Swapping side chains on a three-helix binder for a coral death domain protein

The target is a death domain-containing protein from the coral Acropora, and the surface in question mixes greasy and charged patches. Phe42 sits among prolines at one end, Trp78 and Ile75 form a nonpolar stretch at the other, and Tyr87, Lys88 and Cys93 run between them. Acidic residues (Glu83, Asp72, Asp74) dot the edges. Death domains are helical modules that typically bind other proteins.

Target sequence: MAFFAQIFCKAFSPSKVSAKMTKVMDESTLNRREWAVKDLPFPVLNKICVKLNIKSEFFDDFRMVAEKLGTDRDIIEWIGQSENPTYKIFTSCHRGAKVSRLIEILHEIERPEVAKLLEDWVAEP

The binder is a 70-residue minibinder with three helices. Helix 1 lies near Phe42, Glu83 and Tyr87, helix 2 crosses Tyr87, Trp78 and Cys93, and helix 3 reaches Ile75 and the nearby aspartates.

Starting binder: QFANDRLYRQQQQYQQQHGYYGYNKMSPAEKQAYIRQTRKFQAKQQAEFDRDLKKRFGPKKAAAFRAKQQ

In silico complex, binder last:
């Protein structure tokens, strides 16, 4: 009995953050890194999409993100014709892609400023 | 060109109207309603995307793409 309570409290217990949190939290939501990107709150998801939808001459945008997720190049080119290709990647192509995986990809393609948006959300109290 | 672009715009309008400014201030019931509506839009968006994928690349390539997501 106490063992399960300790595990739950330990998983929940980042010390300073817990002092400011409400008591009403679902255990599955406590590990934000394991969330699917499609399930991000809209303000966070929208910021990610806006930044990655802009095509760069260095391809460090939705195109390289989709490639790292295993999307064929002809499908990436087709997705790039849409109004919001980043959103399609995570809500239609790769619905199971996790926040942790996207953070890894963003560092790999040298977009740490975008990764920070996700890291800040993950660390929120 | 993509039917789900229209659905994306509808979802953005809904989220801006109901969730963009105050998601963290929503009651639990309001959050659940927002999540249900978001999942409803996303299901429609996925269905339209899969239809468009088959139309553009054929059913064989579309099926292979989805098999990779398993």
């Amino acid at each position: 009995m106490a063992f399960f309570a300790q595990i739950f409290c330990k998983a929940f217990s980042p010390s300073k953050v817990s002092a400011k949190m409400t008591k009403v939290m679902d255990e599955s939501t406590l590990n934000r890194r394991e969330w699917a990107v499609k399930d991000l709150p809209f303000p966070v998801l929208n910021k990610i999409c806006v930044k990655l939808n802009i095509k760069s001459e260095f391809f460090d945008d939705f195109r390289m993100v989709a490639e790292k997720l295993g999307t064929d190049r002809d499908i990436i080119e087709w997705i790039g014709q849409s109004e919001n290709p980043t959103y399609k990647i995570f809500t239609s192509c790769h619905r199971g892609a996790k926040v942790s995986r996207l953070i890894e990809i963003l560092h790999e393609i040298e977009r740490p400023e975008v990764a920070k948006l996700l890291e800040d959300w993950v660390a929120e109290p | 060109q993509f039917a789900n672009d229209r659905l994306y715009r509808q979802q953005q309008q809904y989220q801006q109207q109901h969730g963009y400014y105050g998601y963290n201030k929503m009651s639990p019931a309001e959050k659940q309603a927002y999540i249900r509506q978001t999942r409803k839009f996303q299901a429609k968006q996925q269905a339209e995307f899969d239809r468009d994928l088959k139309k553009r690349f054929g059913p064989k390539k579309a099926a292979a793409f989805r098999a990779k997501q398993q």

Structures and outcomes alike are computed, not measured: each mutant is judged by how convincing a structure prediction model finds its interface. The parent is the best design so far, beginning with the starting binder.

The first mutant is Q11L/F57L/F65W. In the parent, Gln11 hydrogen-bonds to the target's Tyr87, Phe57 packs against Asp74, Ile75 and Trp78, and Phe65 rests on Ile75 and Cys93. With these swaps, the binder is likely a far poorer one than the parent, which stays. The model finds no settled pose, so there are no new contacts to read. Leu lacks the polar group Gln offers Tyr87, which may contribute, but three swaps came together.

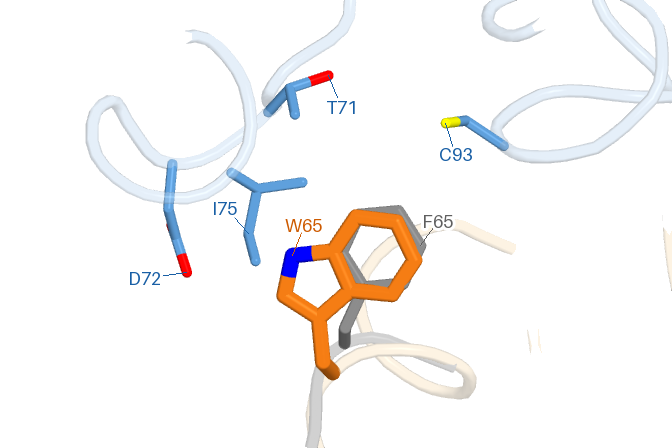
Close-up of F65W near the target's Thr71, Asp72, Ile75 and Cys93, with the old side chain in gray, the new one in orange and the target's residues in blue. Throughout, dashed lines are the polar contacts of just the one model drawn; the text follows the consensus of the predictions, so the two can differ.

Next comes D5E/Q15R, on helix 1. The parent's Asp5 forms a salt bridge with the target's Lys88 and hydrogen-bonds to the backbone of Glu83, despite the like charge there. Gln15 packs on Phe42. Where D5E/Q15R is made, the binder's predicted affinity slips, and the parent is kept. The pose shifts: Glu5 loses its steady contacts, Arg15 only grazes Phe42, and the neighboring Phe2 comes away from Trp78 and Ser82. Glu keeps the charge but is longer, so length may matter at position 5.

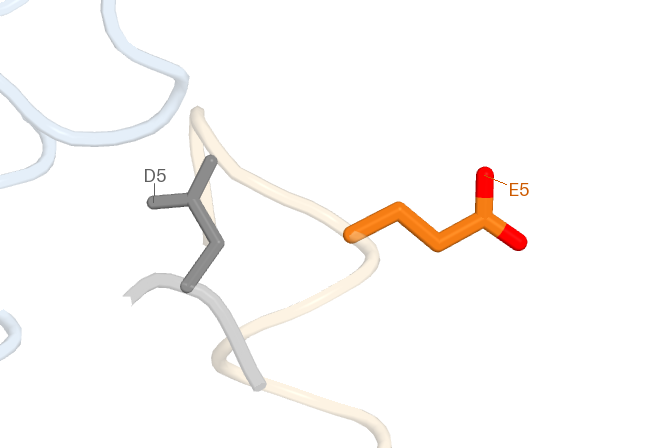
Close-up of D5E, with the old binder laid onto the new pose and no target residue close enough to be drawn.

Y8W/F57L pairs a swap on helix 1 with one on helix 2. Tyr8 hydrogen-bonds to the target's Asn84 and packs on Asn84 and Tyr87; Phe57 covers Asp74, Ile75 and Trp78. Predicted affinity for the target, with the parent as reference, decreases, so neither swap is carried forward. Trp8 still packs on Asn84 and Tyr87 but loses the hydrogen bond, while Leu57 keeps only Ile75. Nearby, Lys61 lets go of Asp74. The smaller, non-aromatic Leu probably covers this patch less well.

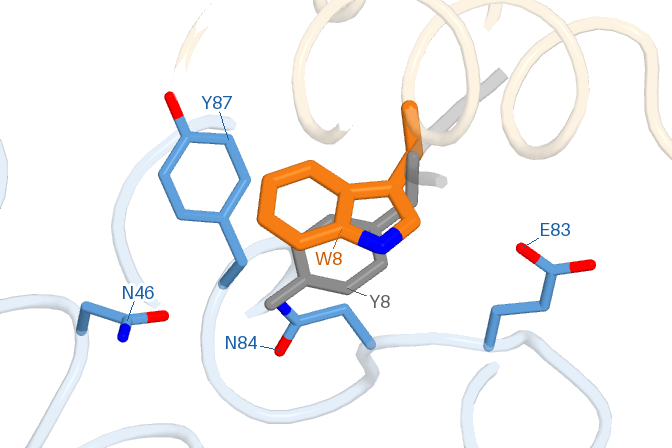
Close-up of Y8W near the target's Asn46, Glu83, Asn84 and Tyr87.

Y8F/T38Q/Q69M touches three places. Tyr8 has the contacts just described, Thr38 on helix 2 has no steady contact, and Gln69, near the end of the chain, hydrogen-bonds to the target's His94. Computationally, the binder carrying Y8F/T38Q/Q69M binds favorably compared with the parent, and it becomes the new parent. Phe8 gives up the bond to Asn84 but now packs on Phe42 as well as Asn84 and Tyr87. Gln38 hydrogen-bonds to the backbone of Lys38 and Leu40, and Met69 packs on Cys93 and His94. The added nonpolar and polar contacts plausibly help together; no single swap can be credited.

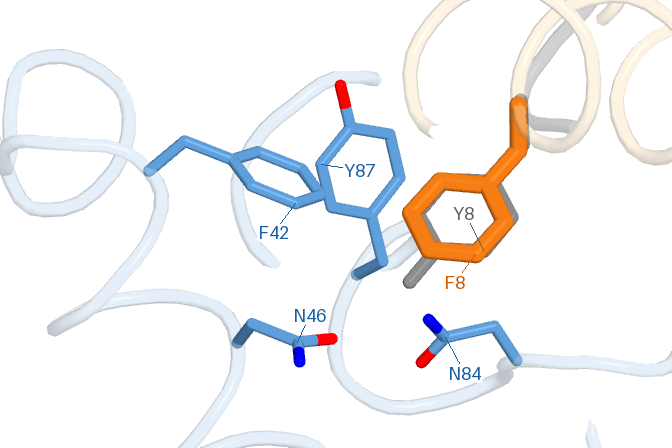
Close-up of Y8F near the target's Phe42, Asn46, Asn84 and Tyr87.

In F2I/Y34V, the parent's Phe2 packs on the target's Trp78, Ser82 and Lys88, and Tyr34 hydrogen-bonds to the backbone of Phe42. With F2I/Y34V, the binder may well bind the target less avidly, and the parent stays. Neither new residue makes a steady contact, and hydrogen bonds from Asn4, Gln11 and Gln45 vanish too. Ile has no aromatic ring to set against Trp78, which may be part of the loss.

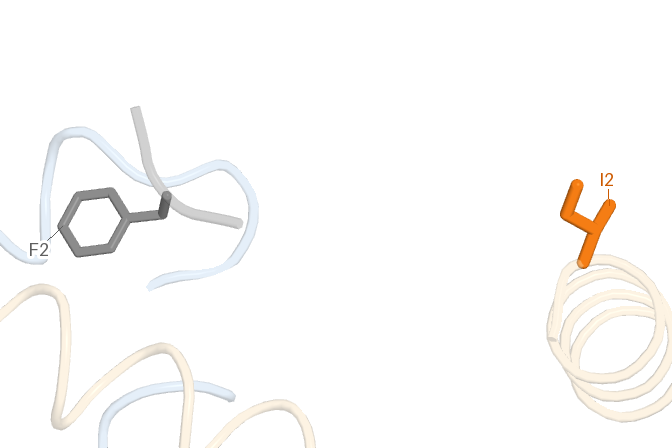
Close-up of F2I, with the old binder laid onto the new pose and no target residue close enough to be drawn.

F2L/D5S/R39K returns to the start of the chain. Phe2 and Asp5 hold their contacts with Trp78, Ser82, Glu83 and Lys88, while Arg39 only brushes the target's Asp39. The mutant is predicted to engage the target less tightly than the parent does, and the parent remains. Leu2 and Ser5 hold nothing steadily, and Lys39 sits near the target's Lys38, a like charge. Ser carries no charge to pair with Lys88, a likely contributor, though the three swaps aren't separated.

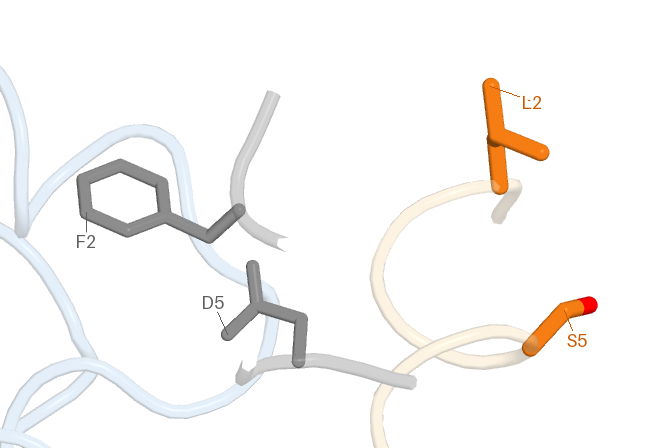
Close-up of D5S and F2L, with the old binder laid onto the new pose and no target residue close enough to be drawn.

R39K/Q42M/R66D spans helices 2 and 3. Besides the weakly placed Arg39, the parent has Gln42 hydrogen-bonding to the backbone of the target's Lys38 and packing on Thr91, and Arg66 hydrogen-bonding to the backbone of Ser92. This is likely a poorer binder than the parent, which is retained. Met42 packs on Lys38 instead, and Lys39 and Asp66 have no steady contact. Gln38 also loses its backbone hydrogen bonds. Met's nonpolar side chain can't replace the hydrogen bond Gln42 made, which may matter here.

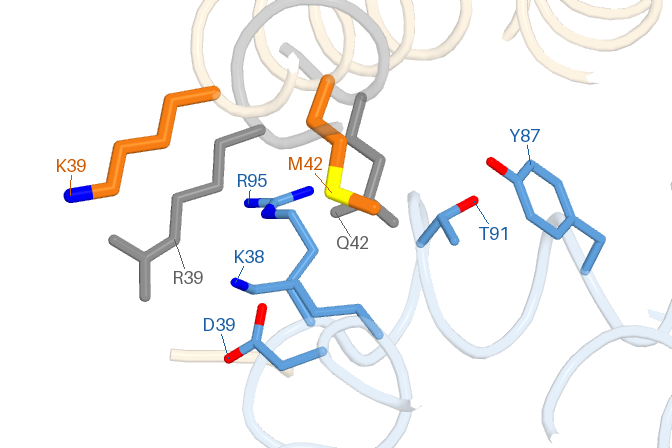
Close-up of Q42M and R39K near the target's Lys38, Asp39, Tyr87, Thr91 and Arg95.

R9E/Q38V changes one charged and one polar residue. Arg9 forms a salt bridge with the target's Glu83, and Gln38 hydrogen-bonds to the backbone of Lys38 and Leu40. Where R9E/Q38V is made, predicted affinity slips by a large margin, and the parent holds its place. No reliable pose emerges. Glu9 would put a negative charge where Arg9 had faced a negative Glu83, so repulsion is a reasonable suspicion.

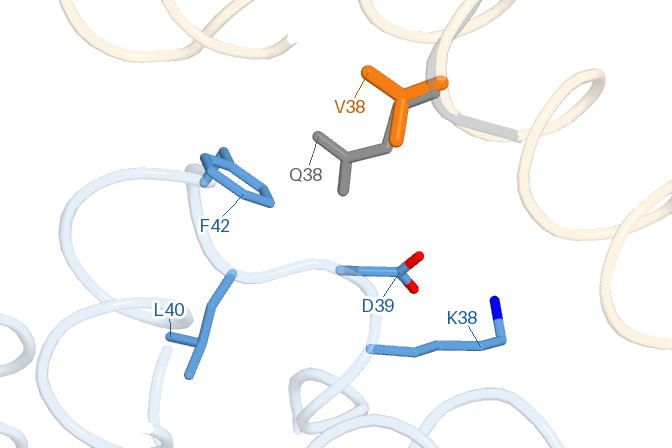
Close-up of Q38V, with the mutant laid onto the parent's pose, near the target's Lys38, Asp39, Leu40 and Phe42.

D5Y/Q45H/K68S combines swaps on all three helices. Asp5 pairs with the target's Lys88, Gln45 hydrogen-bonds to and packs on Tyr87, and Lys68 forms a salt bridge with Asp72 and hydrogen-bonds to the backbone of Gly70. Affinity for the target, with the parent as reference, is predicted to decrease greatly; the parent is unchanged. The pose shifts, Tyr5 and Ser68 make no steady contact, His45 just grazes Ser92, and Phe2 loses its whole patch. Losing Asp5's negative charge beside Lys88 may be one cause.

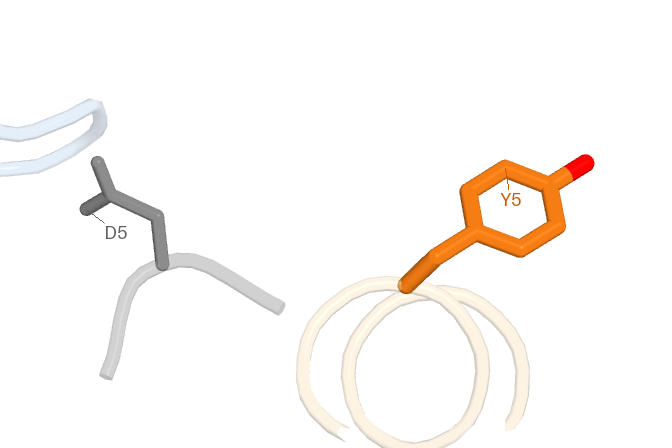
Close-up of D5Y, with the old binder laid onto the new pose and no target residue close enough to be drawn.

Y34H/R56H places two histidines on helix 2. Tyr34 hydrogen-bonds to the backbone of the target's Phe42, and Arg56 packs on Trp78. Computationally, the binder carrying Y34H/R56H binds favorably compared with the parent, and both swaps are carried forward. His34 merely skims Pro41, Phe42 and Pro43, while His56 still packs on Trp78. Arg66 loses its hydrogen bond to the backbone of Ser92. The contacts don't explain the gain.

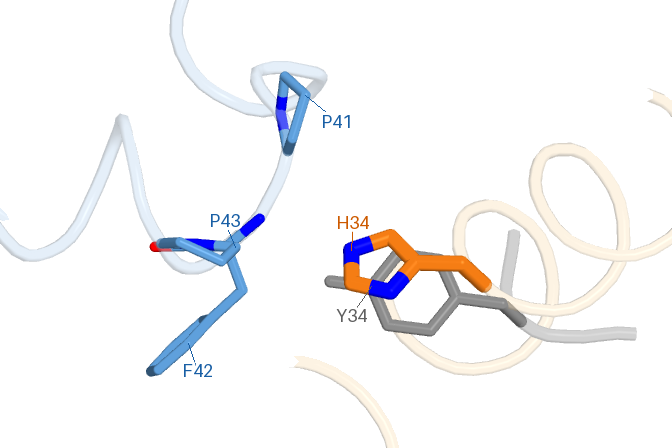
Close-up of Y34H near the target's Pro41, Phe42 and Pro43.

In R39H/F49S, the parent's Arg39 forms a salt bridge with the target's Asp39 while sitting close to the like-charged Lys38. Phe49, in the middle of helix 2, packs on Trp78, Ile79, Lys88, Ser92 and Cys93. With R39H/F49S, the binder may well bind the target far less avidly, and the parent stays. His39 hydrogen-bonds to Asp39, and Ser49 to Ser92, but the broad packing is gone and Phe2 loses its contacts too. A small polar Ser probably can't fill in for a large aromatic ring.

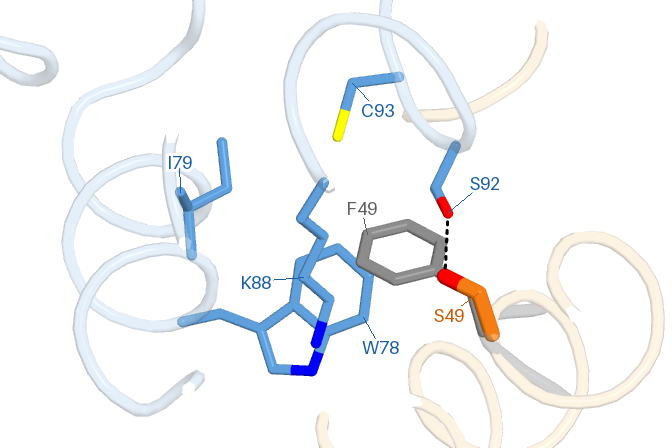
Close-up of F49S near the target's Trp78, Ile79, Lys88, Ser92 and Cys93.

Q12A/Q15V swaps two glutamines on helix 1, both packed on the target's Phe42. The mutant is predicted to engage the target more tightly than the parent does, and it becomes the new parent. Ala12 and Val15 both still pack on Phe42, although Arg39 loses its salt bridge with Asp39 and Lys68 its own with Asp72. Nonpolar side chains likely suit the greasy Phe42 better than polar Gln does; the two swaps aren't separated.

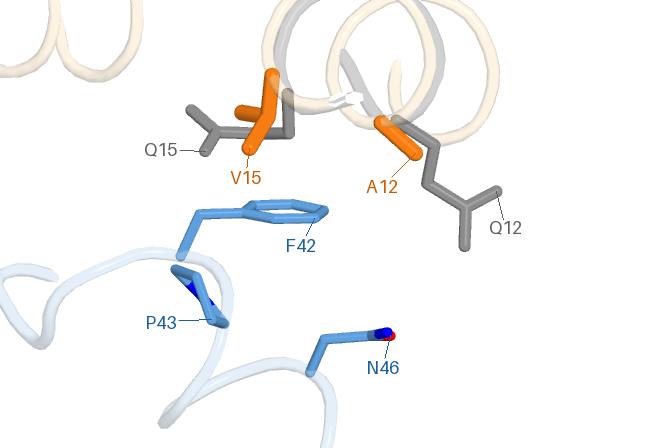
Close-up of Q12A and Q15V near the target's Phe42, Pro43 and Asn46.

Q45H/F65L alters helices 2 and 3. Gln45 hydrogen-bonds to and packs on the target's Tyr87, and Phe65 packs on Asp72 and Ile75. This is likely a binder on par with the parent, which is kept. His45 packs on Tyr87 and Lys88 without the hydrogen bond, and Leu65 keeps both of Phe65's contacts. Leu is still nonpolar, which may be enough beside Ile75.

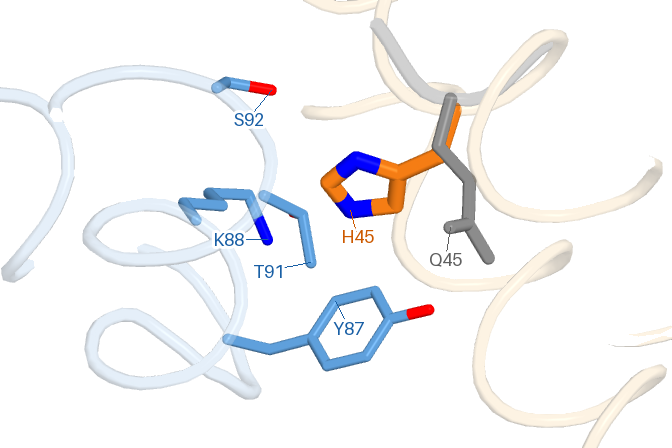
Close-up of Q45H near the target's Tyr87, Lys88, Thr91 and Ser92.

D5A/Y23H takes in Asp5, with its salt bridge to the target's Lys88, and Tyr23, a loop residue packed on Trp35 and Pro41. Where D5A/Y23H is made, predicted affinity slips badly, and the parent stays. Ala5 and His23 make no steady contact, the pose shifts, and Phe2 again leaves Trp78, Ser82 and Lys88. Ala offers Lys88 no opposite charge, a likely part of the problem.

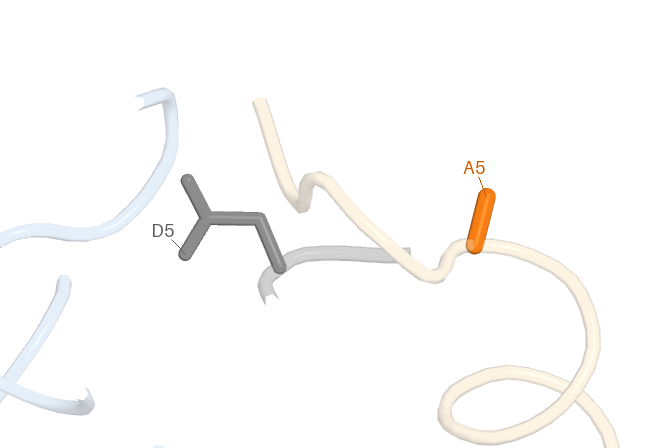
Close-up of D5A, with the old binder laid onto the new pose and no target residue close enough to be drawn.

Q38T/H56W sits on helix 2. Gln38 hydrogen-bonds to the backbone of the target's Lys38 and Leu40, and His56 packs on Trp78. Affinity, with the parent as reference, is predicted to decrease sharply, and neither swap is adopted. No dependable pose remains to interpret. Thr38 was tolerated in the starting binder, so it is hard to blame alone; the bulk of Trp56 might be a difficulty, but nothing isolates it.

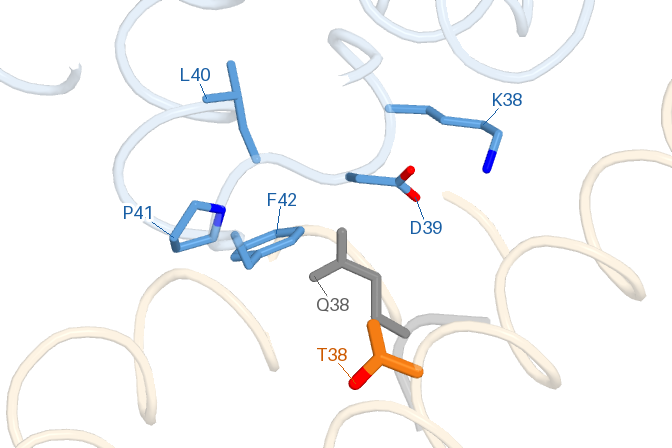
Close-up of Q38T, with the mutant laid onto the parent's pose, near the target's Lys38, Asp39, Leu40, Pro41 and Phe42.

R39Q/Q45T pairs a residue with no steady contact, Arg39, with Gln45, which hydrogen-bonds to and packs on the target's Tyr87. Computationally, the binder carrying R39Q/Q45T binds unfavorably compared with the parent, which remains. Gln39 is still without a steady contact. Thr45 packs on Tyr87 but makes no hydrogen bond to it, and Gln38 gains one to the backbone of Phe42. Thr is smaller than Gln or His, so it may simply offer Tyr87 less.

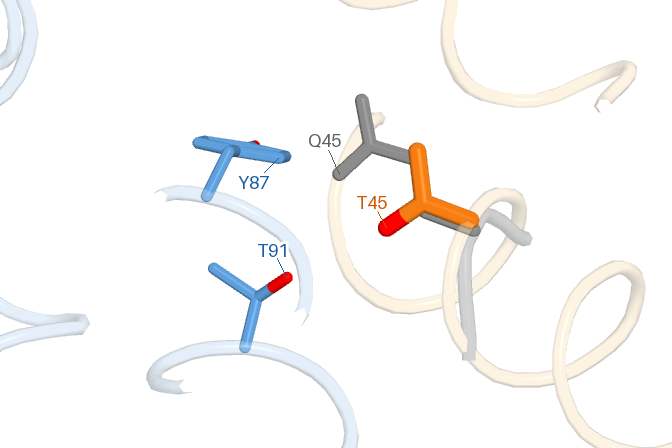
Close-up of Q45T near the target's Tyr87 and Thr91.

F8W/K68Q revisits position 8, where Phe packs on the target's Phe42 and Tyr87, and position 68, where Lys barely meets Gly70. With F8W/K68Q, the binder may well bind the target far less avidly, and the parent stands. Trp8 reaches Phe42, Glu83, Asn84 and Tyr87, and Gln68 comes only faintly near Asp72. More contacts accompany a worse prediction, so the contacts don't explain it; Trp may be too bulky here.

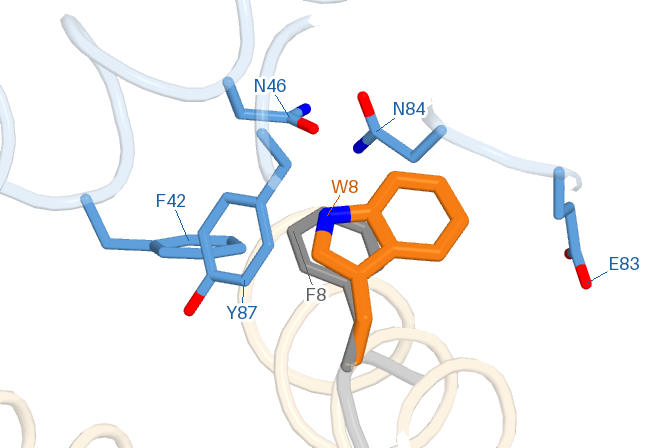
Close-up of F8W near the target's Phe42, Asn46, Glu83, Asn84 and Tyr87.

The overall best is therefore the Q12A/Q15V mutant, which also carries Y8F/T38Q/Q69M and Y34H/R56H. It is predicted to be a far better binder than the starting design.

Final binder: QFANDRLFRQQAQYVQQHGYYGYNKMSPAEKQAHIRQQRKFQAKQQAEFDRDLKKHFGPKKAAAFRAKMQ

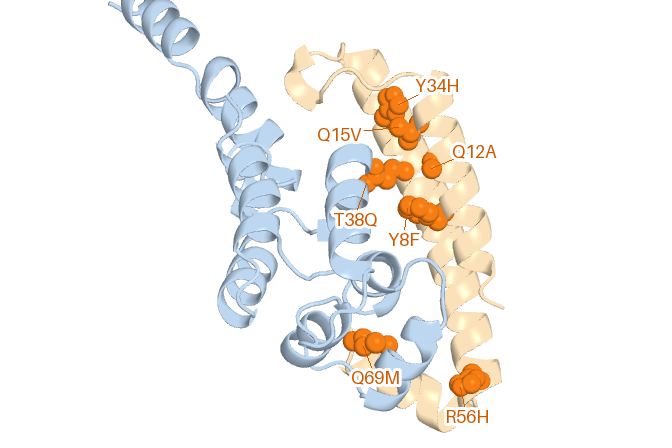
The whole final complex, with the target in pale blue, the binder in pale orange and the side chains that differ from the start as orange spheres.

What does this target want from a binder? The predictions favor aromatic rings around Trp78: Phe2, Phe49 and Phe57 all pack there, and every mutant that replaces one of them fares worse, though always alongside other swaps. Position 65 looks more forgiving, since Leu holds up there beside Q45H.

At Phe42, the predictions favor nonpolar side chains of modest size: Phe8, Ala12 and Val15. Trp at position 8 appears in two poorer mutants, and Arg at position 15 in another, none of them tested alone.

Charge needs to be matched. Asp5 faces Lys88, and all four replacements tried (Glu, Ser, Tyr and Ala) come with losses, so both its charge and its length seem worth keeping. Arg9 opposite Glu83 and Lys61 opposite Asp74 follow the same logic, and the predictions advise against a negative charge at position 9.

Polar side chains earn their place where they can hydrogen-bond. Gln42 and Gln38 reach backbone on the target's Lys38 stretch, and Gln45 meets Tyr87, where His seems an acceptable stand-in and Thr a doubtful one. Tyr23, against Trp35 and Pro41, is also best left alone. Histidine at 34 and 56 comes with a predicted gain that the contacts leave unexplained, so it is a lead to test rather than a rule.